Researcher: The target is a VRR-NUC domain-containing protein from Vibrio: MSSVFDSALDALIQSKSSKRGLKYSKADSSPTRVEREAPEQKALVDWANVTTIAGYRIGEYLTHVPNEGKRGPLAQKQFKELGGKAGYPDLILDIPTKKYHGLRIEMKPPRQYRSKLSPAQKEWQERLNKVGYLAVVCYGLEEARSVIGAYLDSSD

The starting binder is a nanobody, numbered sequentially along its chain: QVQLQESGGGLVQAGGSLRLSCTVSGRTFNVYTLGWFRQAAGKGREFVAAMSVIFGNTYHTDSVKGRFTISKDSAKNTMYLQMNSLKPEDTAVYYCAHSDSVTGFLVPEDVDNWGQGTQVTVSS

Folding the sequences together gives this model.
């Protein structure tokens, strides 16, 4: 019990105290929010594709929902006409547990960048948790790995 | 929209015990971590203890490990900090805090809301 918490916390502390996981040039402009968040999400997907927990190959059940990014006017119209909704979490883990129907992860860059949920993202977090999913925000790879591990270990 | 109300602070002799309480109310859908920070006079707020309300994991800073225990009573929407073997260096204003972190780790920059604080004074 405390060892699982200590391990997750140690990983988080290491992530916060390490040198930058992303390379930025202060002589240039700062990366956009997407540029800061995408390397963390890719690393999570790579980890998921080689990781088995509780008998599940994580990468077989973890999928990306491409709700971010710019669309031209035509593509945006088609997105809405086909029922696309802004703010849905970036990642779905479709493994149920005793307590939850599944896990939904909104990925953010590391906490030093102080990203906040948009109103649409907040609404989806509330909606999903109300109907029995676990919807959370994860700031970087280490938080997301810890959440997936703890989620699959939770039985109560 | 989250309200945090602390209680249980006071004056106590070294070696004594206190239990702090933090009652949580309001729109709590994103309250994933609850914790305690403290601020001694002239210093910044330092992390004391936290718990993940989703997964039940707890964390205590090294200087309080073995002496302080964080816990929760979900029926009362209340988090506790049991403080035993108190030392004069534990004297501080203690703050309840919450965040949307799911791992139970908090730094002041990640806190979404703070309580008003409760004074703990440990006399030698």

Modeller: Every structure and outcome here is a prediction, and none rests on a binding measurement.

Researcher: What happens with tryptophan in place of the binder's Phe29, glycine in place of Ala50 and tyrosine in place of Ser101?

Modeller: Phe29 in CDR1 rests against target Glu126, Ser101 in CDR3 grazes target Arg111, and Ala50 has no lasting contact. The variant is predicted to be harmless but no improvement. Trp29 spreads onto target Lys122 and Gln125, and Tyr101 leans on Arg111, yet the extra contact brings no net gain. The starting design remains the template for further mutations.

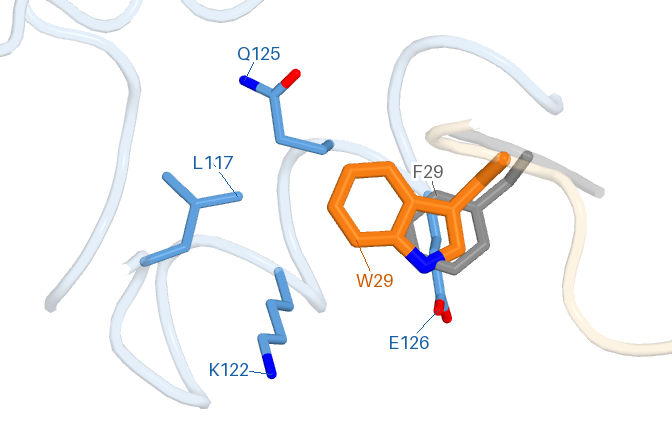
Tryptophan in place of Phe29 near Lys122, Gln125 and Glu126, with the old side chain gray, the new one orange and target residues blue. Here and below, any dashes link polar atoms that lie close in one sampled model; only those that persist from model to model count as bonds in the text.

Researcher: And phenylalanine in place of Tyr32, with tyrosine in place of Phe55?

Modeller: Tyr32 hydrogen-bonds to the target's Gln125 and Ala135 backbone, while Phe55 in CDR2 lies against target Leu134, Ala150 and Tyr151. Predicted binding is weaker, with no reliable pose. Removing a bonding hydroxyl or adding one to a hydrophobic patch could each be responsible.

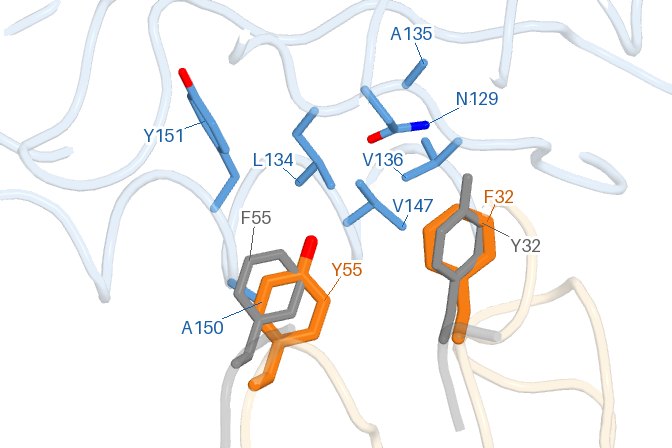
Phenylalanine in place of Tyr32 and tyrosine in place of Phe55, with target Leu134, Ala135 and Tyr151.

Researcher: How about valine in place of Phe29, lysine in place of Asp100, isoleucine in place of Thr103 and tryptophan in place of Asp110?

Modeller: Both CDR3 aspartates form salt bridges with target Arg111, Asp110 also pairs with target Lys16, and Thr103 touches target Glu143. The set is predicted to destabilize the complex, and its placement is uncertain. Losing both acids beside an arginine is a plausible cause.

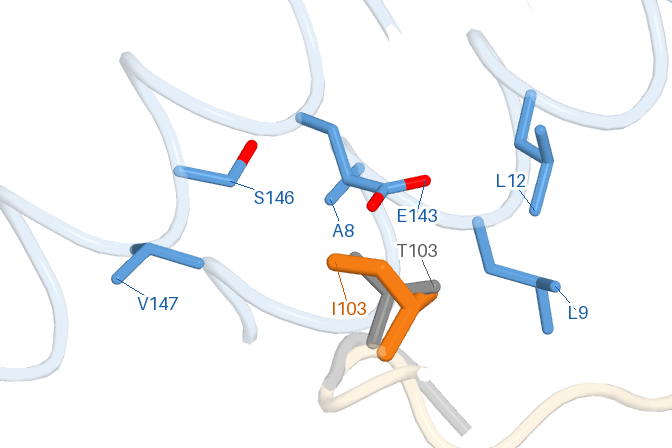
Isoleucine in place of Thr103, with target Glu143, Ser146 and Val147.

Researcher: What about leucine in place of Glu109 and glutamate in place of Asp110?

Modeller: Glu109 only brushes target Arg114, whereas Asp110 has those salt bridges. The pair is predicted to be helpful and becomes the template. Leu109 finds no stable partner and Glu110 just reaches Lys16, so their contacts don't explain the gain. The binder shifts, bringing Phe29 onto target Leu117 and costing Tyr32 its original hydrogen bonds.

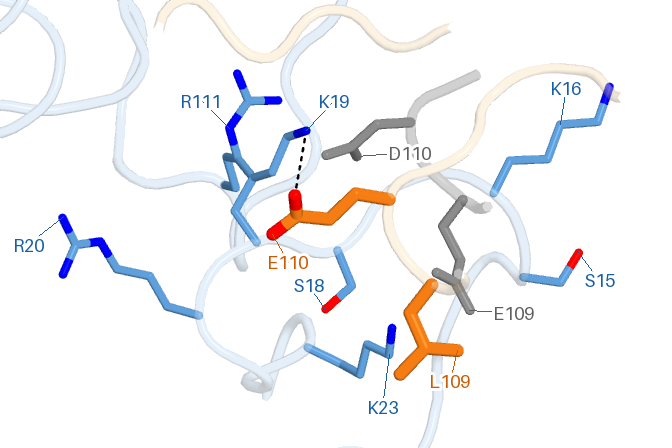
Leucine in place of Glu109 and glutamate in place of Asp110, with target Lys16 and Arg111.

Researcher: Suppose we put histidine in place of Phe29, glutamate in place of Asp100 and glutamine in place of Asp112?

Modeller: Phe29 now covers target Leu117, Lys122, Gln125 and Glu126. Asp100 holds Arg111 through a salt bridge and a backbone hydrogen bond, and Asp112 is unengaged. Predicted binding is much weaker, and no dependable pose emerges. Glutamate keeps the charge, so reach may matter at 100, although His29 could equally be responsible.

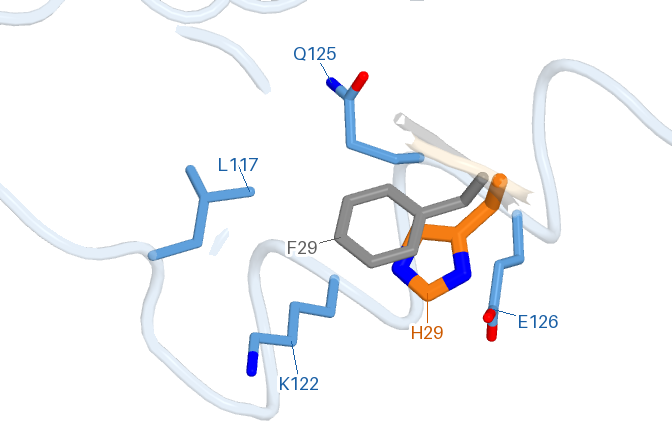
Histidine in place of Phe29, overlaid on the template's pose, with target Leu117, Lys122 and Glu126.

Researcher: And tyrosine in place of Phe29, methionine in place of Tyr32 and asparagine in place of Val102?

Modeller: Tyr32 touches target Val136 and hydrogen-bonds to the neighboring Val137 backbone. Val102 meets Glu143 and Val147 on a target helix. This is predicted to be very harmful, leaving the binder's position unresolved. A polar amide probably suits Val147 poorly, and methionine cannot replace Tyr32's hydroxyl.

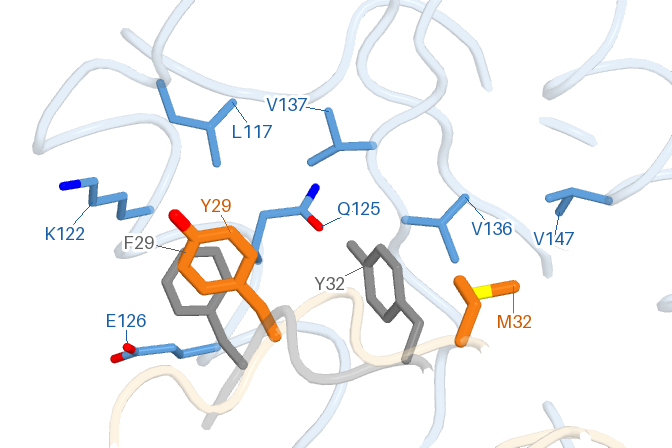
Tyrosine in place of Phe29 and methionine in place of Tyr32, with target Glu126, Val136 and Val137.

Researcher: What does tyrosine in place of Arg27 do, alongside isoleucine in place of Tyr32?

Modeller: Arg27 in CDR1 pairs with target Glu126 but also sits near the positive Lys122, and Tyr32 has its backbone bond. The mutations are predicted to destabilize the complex severely, with no trustworthy pose. This arrangement may need at least one of those polar links.

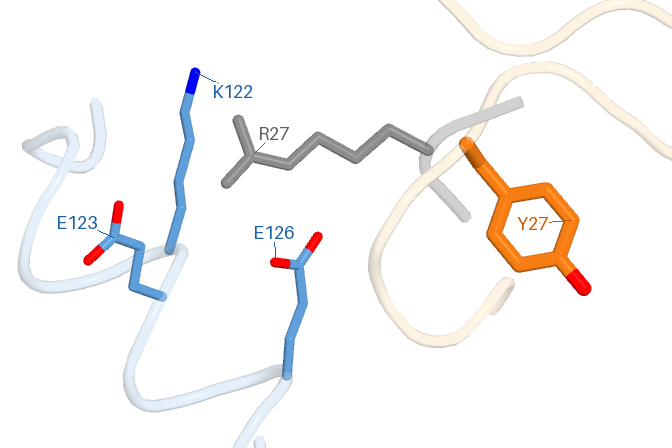
Tyrosine in place of Arg27, overlaid on the template's pose, with target Lys122 and Glu126.

Researcher: How about asparagine in place of Tyr32, serine in place of Thr33, glutamate in place of Leu109 and aspartate in place of Glu110?

Modeller: Of these, only Tyr32 holds the target firmly. Predicted binding is weaker. In a shifted pose, Asn32 and Ser33 have no partners, Glu109 makes a backbone hydrogen bond with target Arg114, and Asp110 touches Arg111. Undoing the earlier helpful pair, or losing Tyr32's grip, may outweigh those contacts.

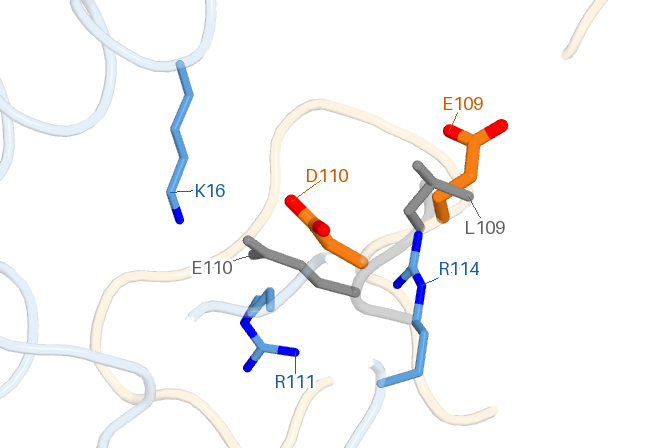
Glutamate in place of Leu109 and aspartate in place of Glu110, the old binder overlaid on the new pose, with target Arg111 and Arg114.

Researcher: And aspartate in place of Glu110 with tryptophan in place of Asp112?

Modeller: Glu110 skims target Lys16, and Asp112 has no regular partner. The combination is predicted to be harmful. As the binder moves, Asp110 meets Arg111 and Tyr32 trades its backbone bond from Val137 to Ala135. Trp112 hardly reaches target Tyr139, so its bulk may earn little.

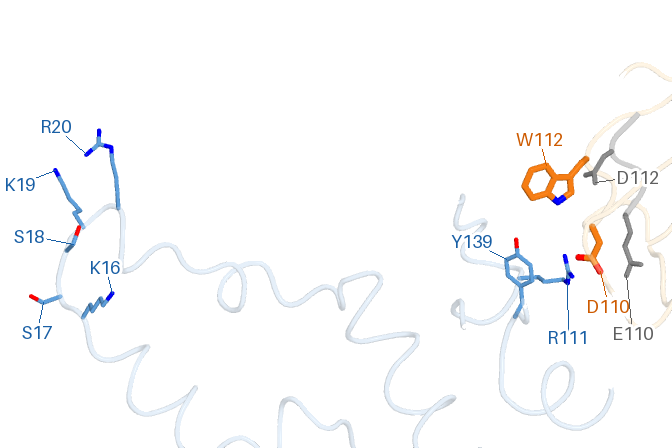
Aspartate in place of Glu110 and tryptophan in place of Asp112, with target Lys16, Arg111 and Tyr139.

Researcher: What about leucine in place of Phe29, valine in place of Tyr32, aspartate in place of Ile54 and methionine in place of Leu109?

Modeller: The two aromatics supply much of CDR1's contact, Ile54 rests on Leu134 in a target strand, and Leu109 is free. Predicted binding is far weaker, without a credible pose. Setting a charge against leucine while removing both rings probably sacrifices too much hydrophobic contact.

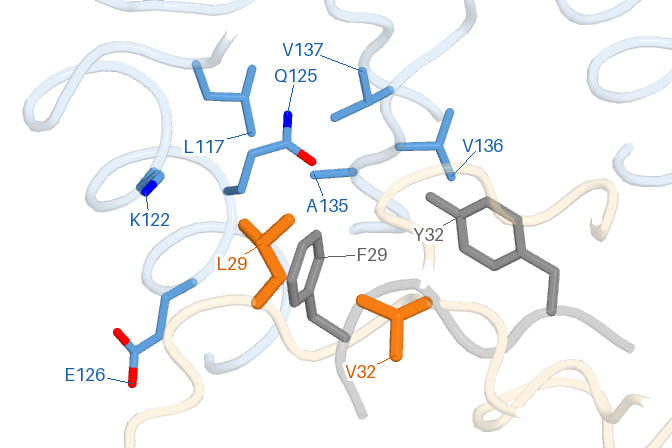
Leucine in place of Phe29 and valine in place of Tyr32, with target Leu117, Glu126 and Val136.

Researcher: And glutamine in place of Arg27, lysine in place of Asn57 and lysine in place of Ser101?

Modeller: Arg27 lies by target Glu126 and Lys122, Asn57 in CDR2 has no steady contact, and Ser101 grazes Arg111. This variant is predicted to stabilize the complex and becomes the template. Lys57 touches target Ala150 and forms a salt bridge with Asp153, while Lys101 lies against Glu143. The binder shifts, and Gln27, Phe29 and Tyr32 are left without stable contacts. The lysines probably complement the target's acids, though no mutation's share is isolated.

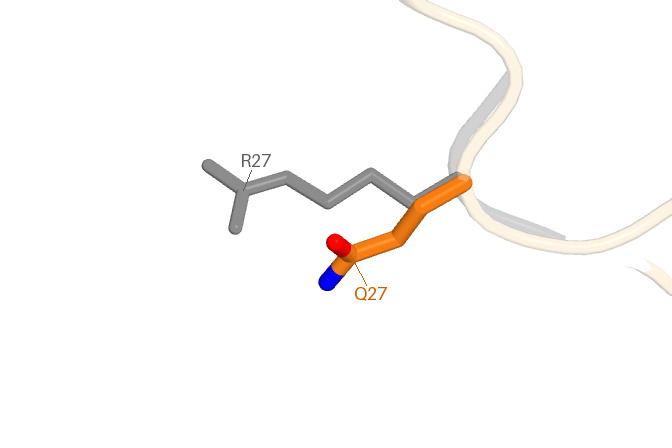
Glutamine in place of Arg27, the old binder overlaid on the new pose, with no target residue near enough to draw.

Researcher: What follows from threonine in place of Val53 and aspartate in place of Glu110?

Modeller: Val53 is unengaged, and Glu110 now touches Arg111, close to the like-charged target Glu143. Predicted binding is essentially unchanged, so the template stays. The pose moves, Thr53 meets target Phe5, and Asp110 forms a salt bridge with Arg111 while remaining near Glu143. Either acid seems acceptable here.

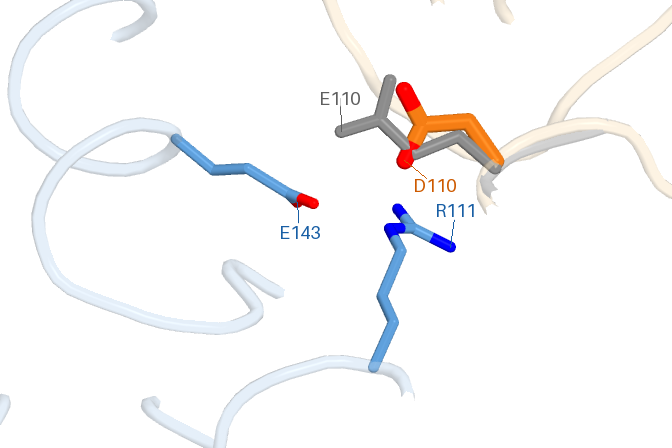
Aspartate in place of Glu110, the old binder overlaid on the new pose, with target Arg111 and Glu143.

Researcher: How about serine in place of Lys101, arginine in place of Phe105, glutamate in place of Leu109 and aspartate in place of Glu110?

Modeller: Lys101 contacts target Glu143, Glu110 contacts Arg111, Leu109 brushes target Gln112, and Phe105 is free. The set is predicted to be harmful. In the altered pose, Ser101 and Asp110 only skim Arg111, Glu109 has no partner, and Arg105 approaches Arg111's positive charge. Giving up Lys101's contact may contribute.

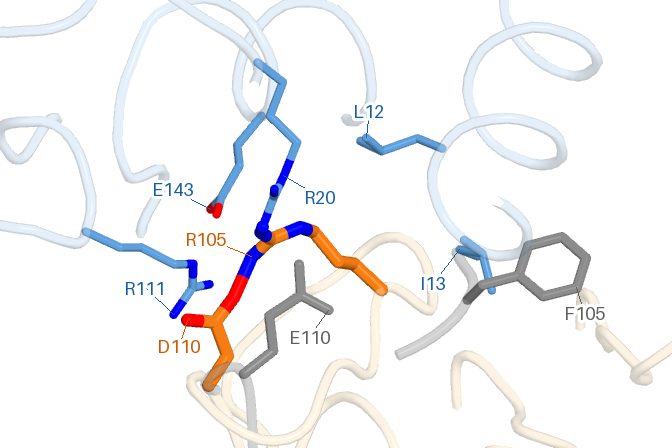
Arginine in place of Phe105 and aspartate in place of Glu110, the old binder overlaid on the new pose, with target Arg111 and Glu143.

Researcher: And threonine in place of Lys57 with serine in place of Thr103?

Modeller: Lys57 bridges to target Asp153, and Thr103 sits against target Ser146 and Val147. These mutations are predicted to destabilize the complex. Neither shorter side chain keeps a steady contact, suggesting that the lysine's charge and reach, the threonine's methyl group, or both are useful.

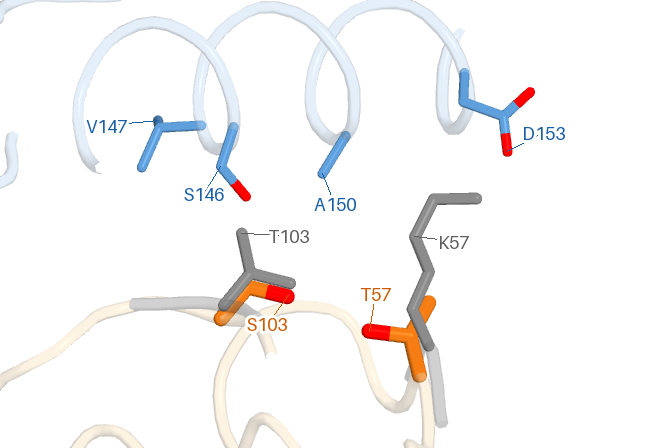
Threonine in place of Lys57 and serine in place of Thr103, with target Ser146, Val147, Ala150 and Asp153.

Researcher: What about alanine in place of Asp100, leucine in place of Lys101 and methionine in place of Val102?

Modeller: This CDR3 stretch contacts target Arg111, Glu143 and the Val136–Val147 pair, respectively. Predicted binding is much weaker, and the binder cannot be placed reliably. Nonpolar replacements at 100 and 101 probably forfeit the charge match to the target.

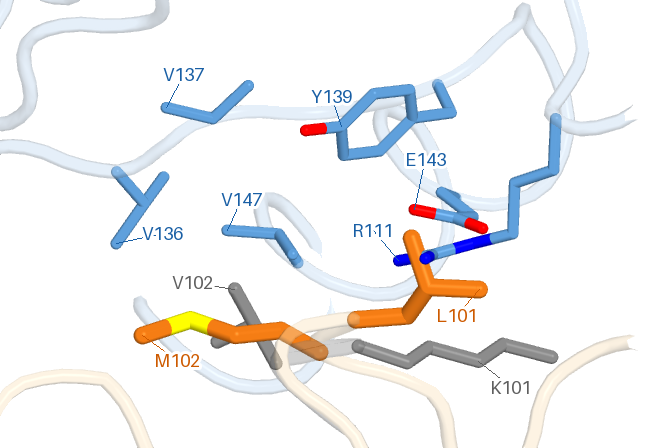
Leucine in place of Lys101 and methionine in place of Val102, overlaid on the template's pose, with target Val136, Glu143 and Val147.

Researcher: And asparagine in place of Ser52, phenylalanine in place of Val102 and serine in place of Thr103?

Modeller: Ser52 has no lasting contact, Val102 fits against the two target valines, and Thr103 adjoins Ser146. The variant is predicted to be strongly harmful. Phe102 still touches both valines and Ser103 hydrogen-bonds to Ser146, but Lys101 loses Glu143 and Glu110 loses Arg111. The larger ring may push the loop out of position.

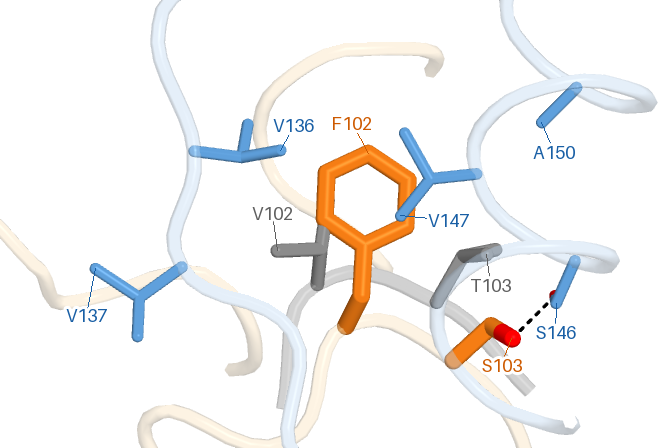
Phenylalanine in place of Val102 and serine in place of Thr103, with target Val136, Ser146 and Val147.

Researcher: How about serine in place of Lys101, glutamate in place of Leu109, aspartate in place of Glu110 and tryptophan in place of Asp112?

Modeller: Lys101 and Glu110 engage target Glu143 and Arg111, while the other two touch little or nothing. This is predicted to destabilize the complex greatly. The binder shifts, Ser101 and Asp110 merely graze Arg111, and Glu109 and Trp112 lack partners. Phe29 regains target contacts, apparently without compensating for CDR3's looser hold.

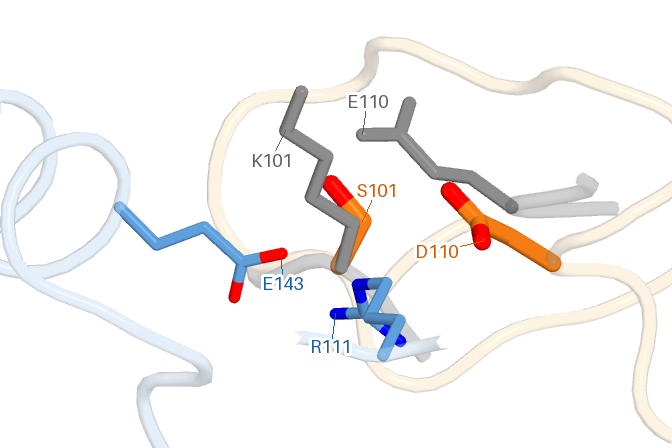
Serine in place of Lys101 and aspartate in place of Glu110, with target Arg111 and Glu143.

Researcher: And glycine in place of Phe29, asparagine in place of Tyr32, arginine in place of Phe105 and aspartate in place of Glu110?

Modeller: Only Glu110 has a steady contact, with target Arg111. Predicted binding is stronger, making this the template. The pose adjusts and Asp110 forms a salt bridge with Arg111, while the other three remain unengaged. That bridge also appeared in a neutral variant, so the contacts don't fully explain the gain. Tyr32 is probably dispensable now because it no longer holds the target.

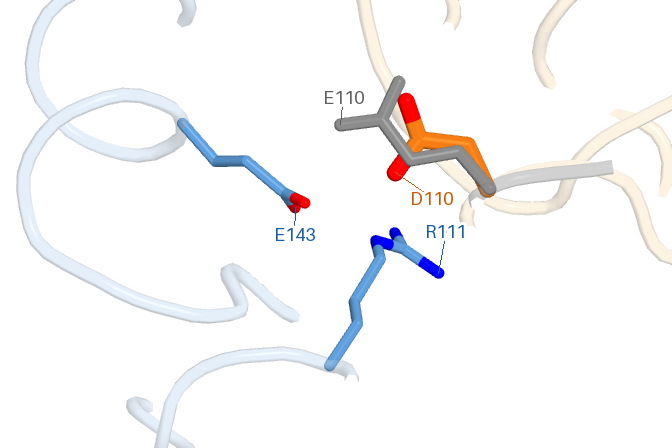
Aspartate in place of Glu110, with target Arg111 and Glu143.

Researcher: Which design is best overall?

Modeller: That one, with predicted binding far stronger than the starting design's and a moderately confident interface. It carries Gln27, Gly29, Asn32, Lys57, Lys101, Arg105 and Leu109, with Asp110 restored: QVQLQESGGGLVQAGGSLRLSCTVSGQTGNVNTLGWFRQAAGKGREFVAAMSVIFGKTYHTDSVKGRFTISKDSAKNTMYLQMNSLKPEDTAVYYCAHSDKVTGRLVPLDVDNWGQGTQVTVSS

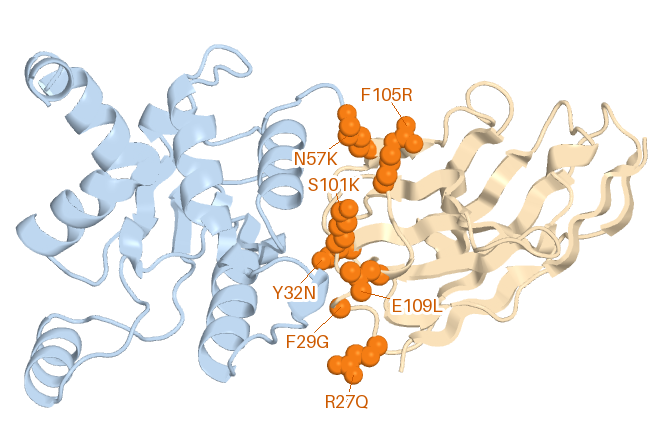
The final complex, with the target pale blue, the binder pale orange and side chains that differ from the start as orange spheres.

Researcher: What does this target want from a binder?

Modeller: The predictions favor CDR2 and CDR3 covering a hydrophobic patch bordered by charges. Binder Ile54 and Phe55 supply nonpolar side chains for target Leu134, with Phe55 extending to Val147, Ala150 and Tyr151. Compact Val102 and Thr103 fit around target Val136, Ser146 and Val147, and Leu109 rests against Arg111 and Gln112. Acids at binder positions 100 and 110 pair with target Arg111, while lysines at 57 and 101 meet target Asp153 and Glu143. CDR1 needs no steady contact in this pose.

Because mutations came in groups, the cautions are inferences. The predictions favor keeping Asp100 and both lysines, and avoiding polar groups at 54 and 55, bulk or polarity at 102, a shorter side chain at 103, glutamate at 109 and tryptophan at 112.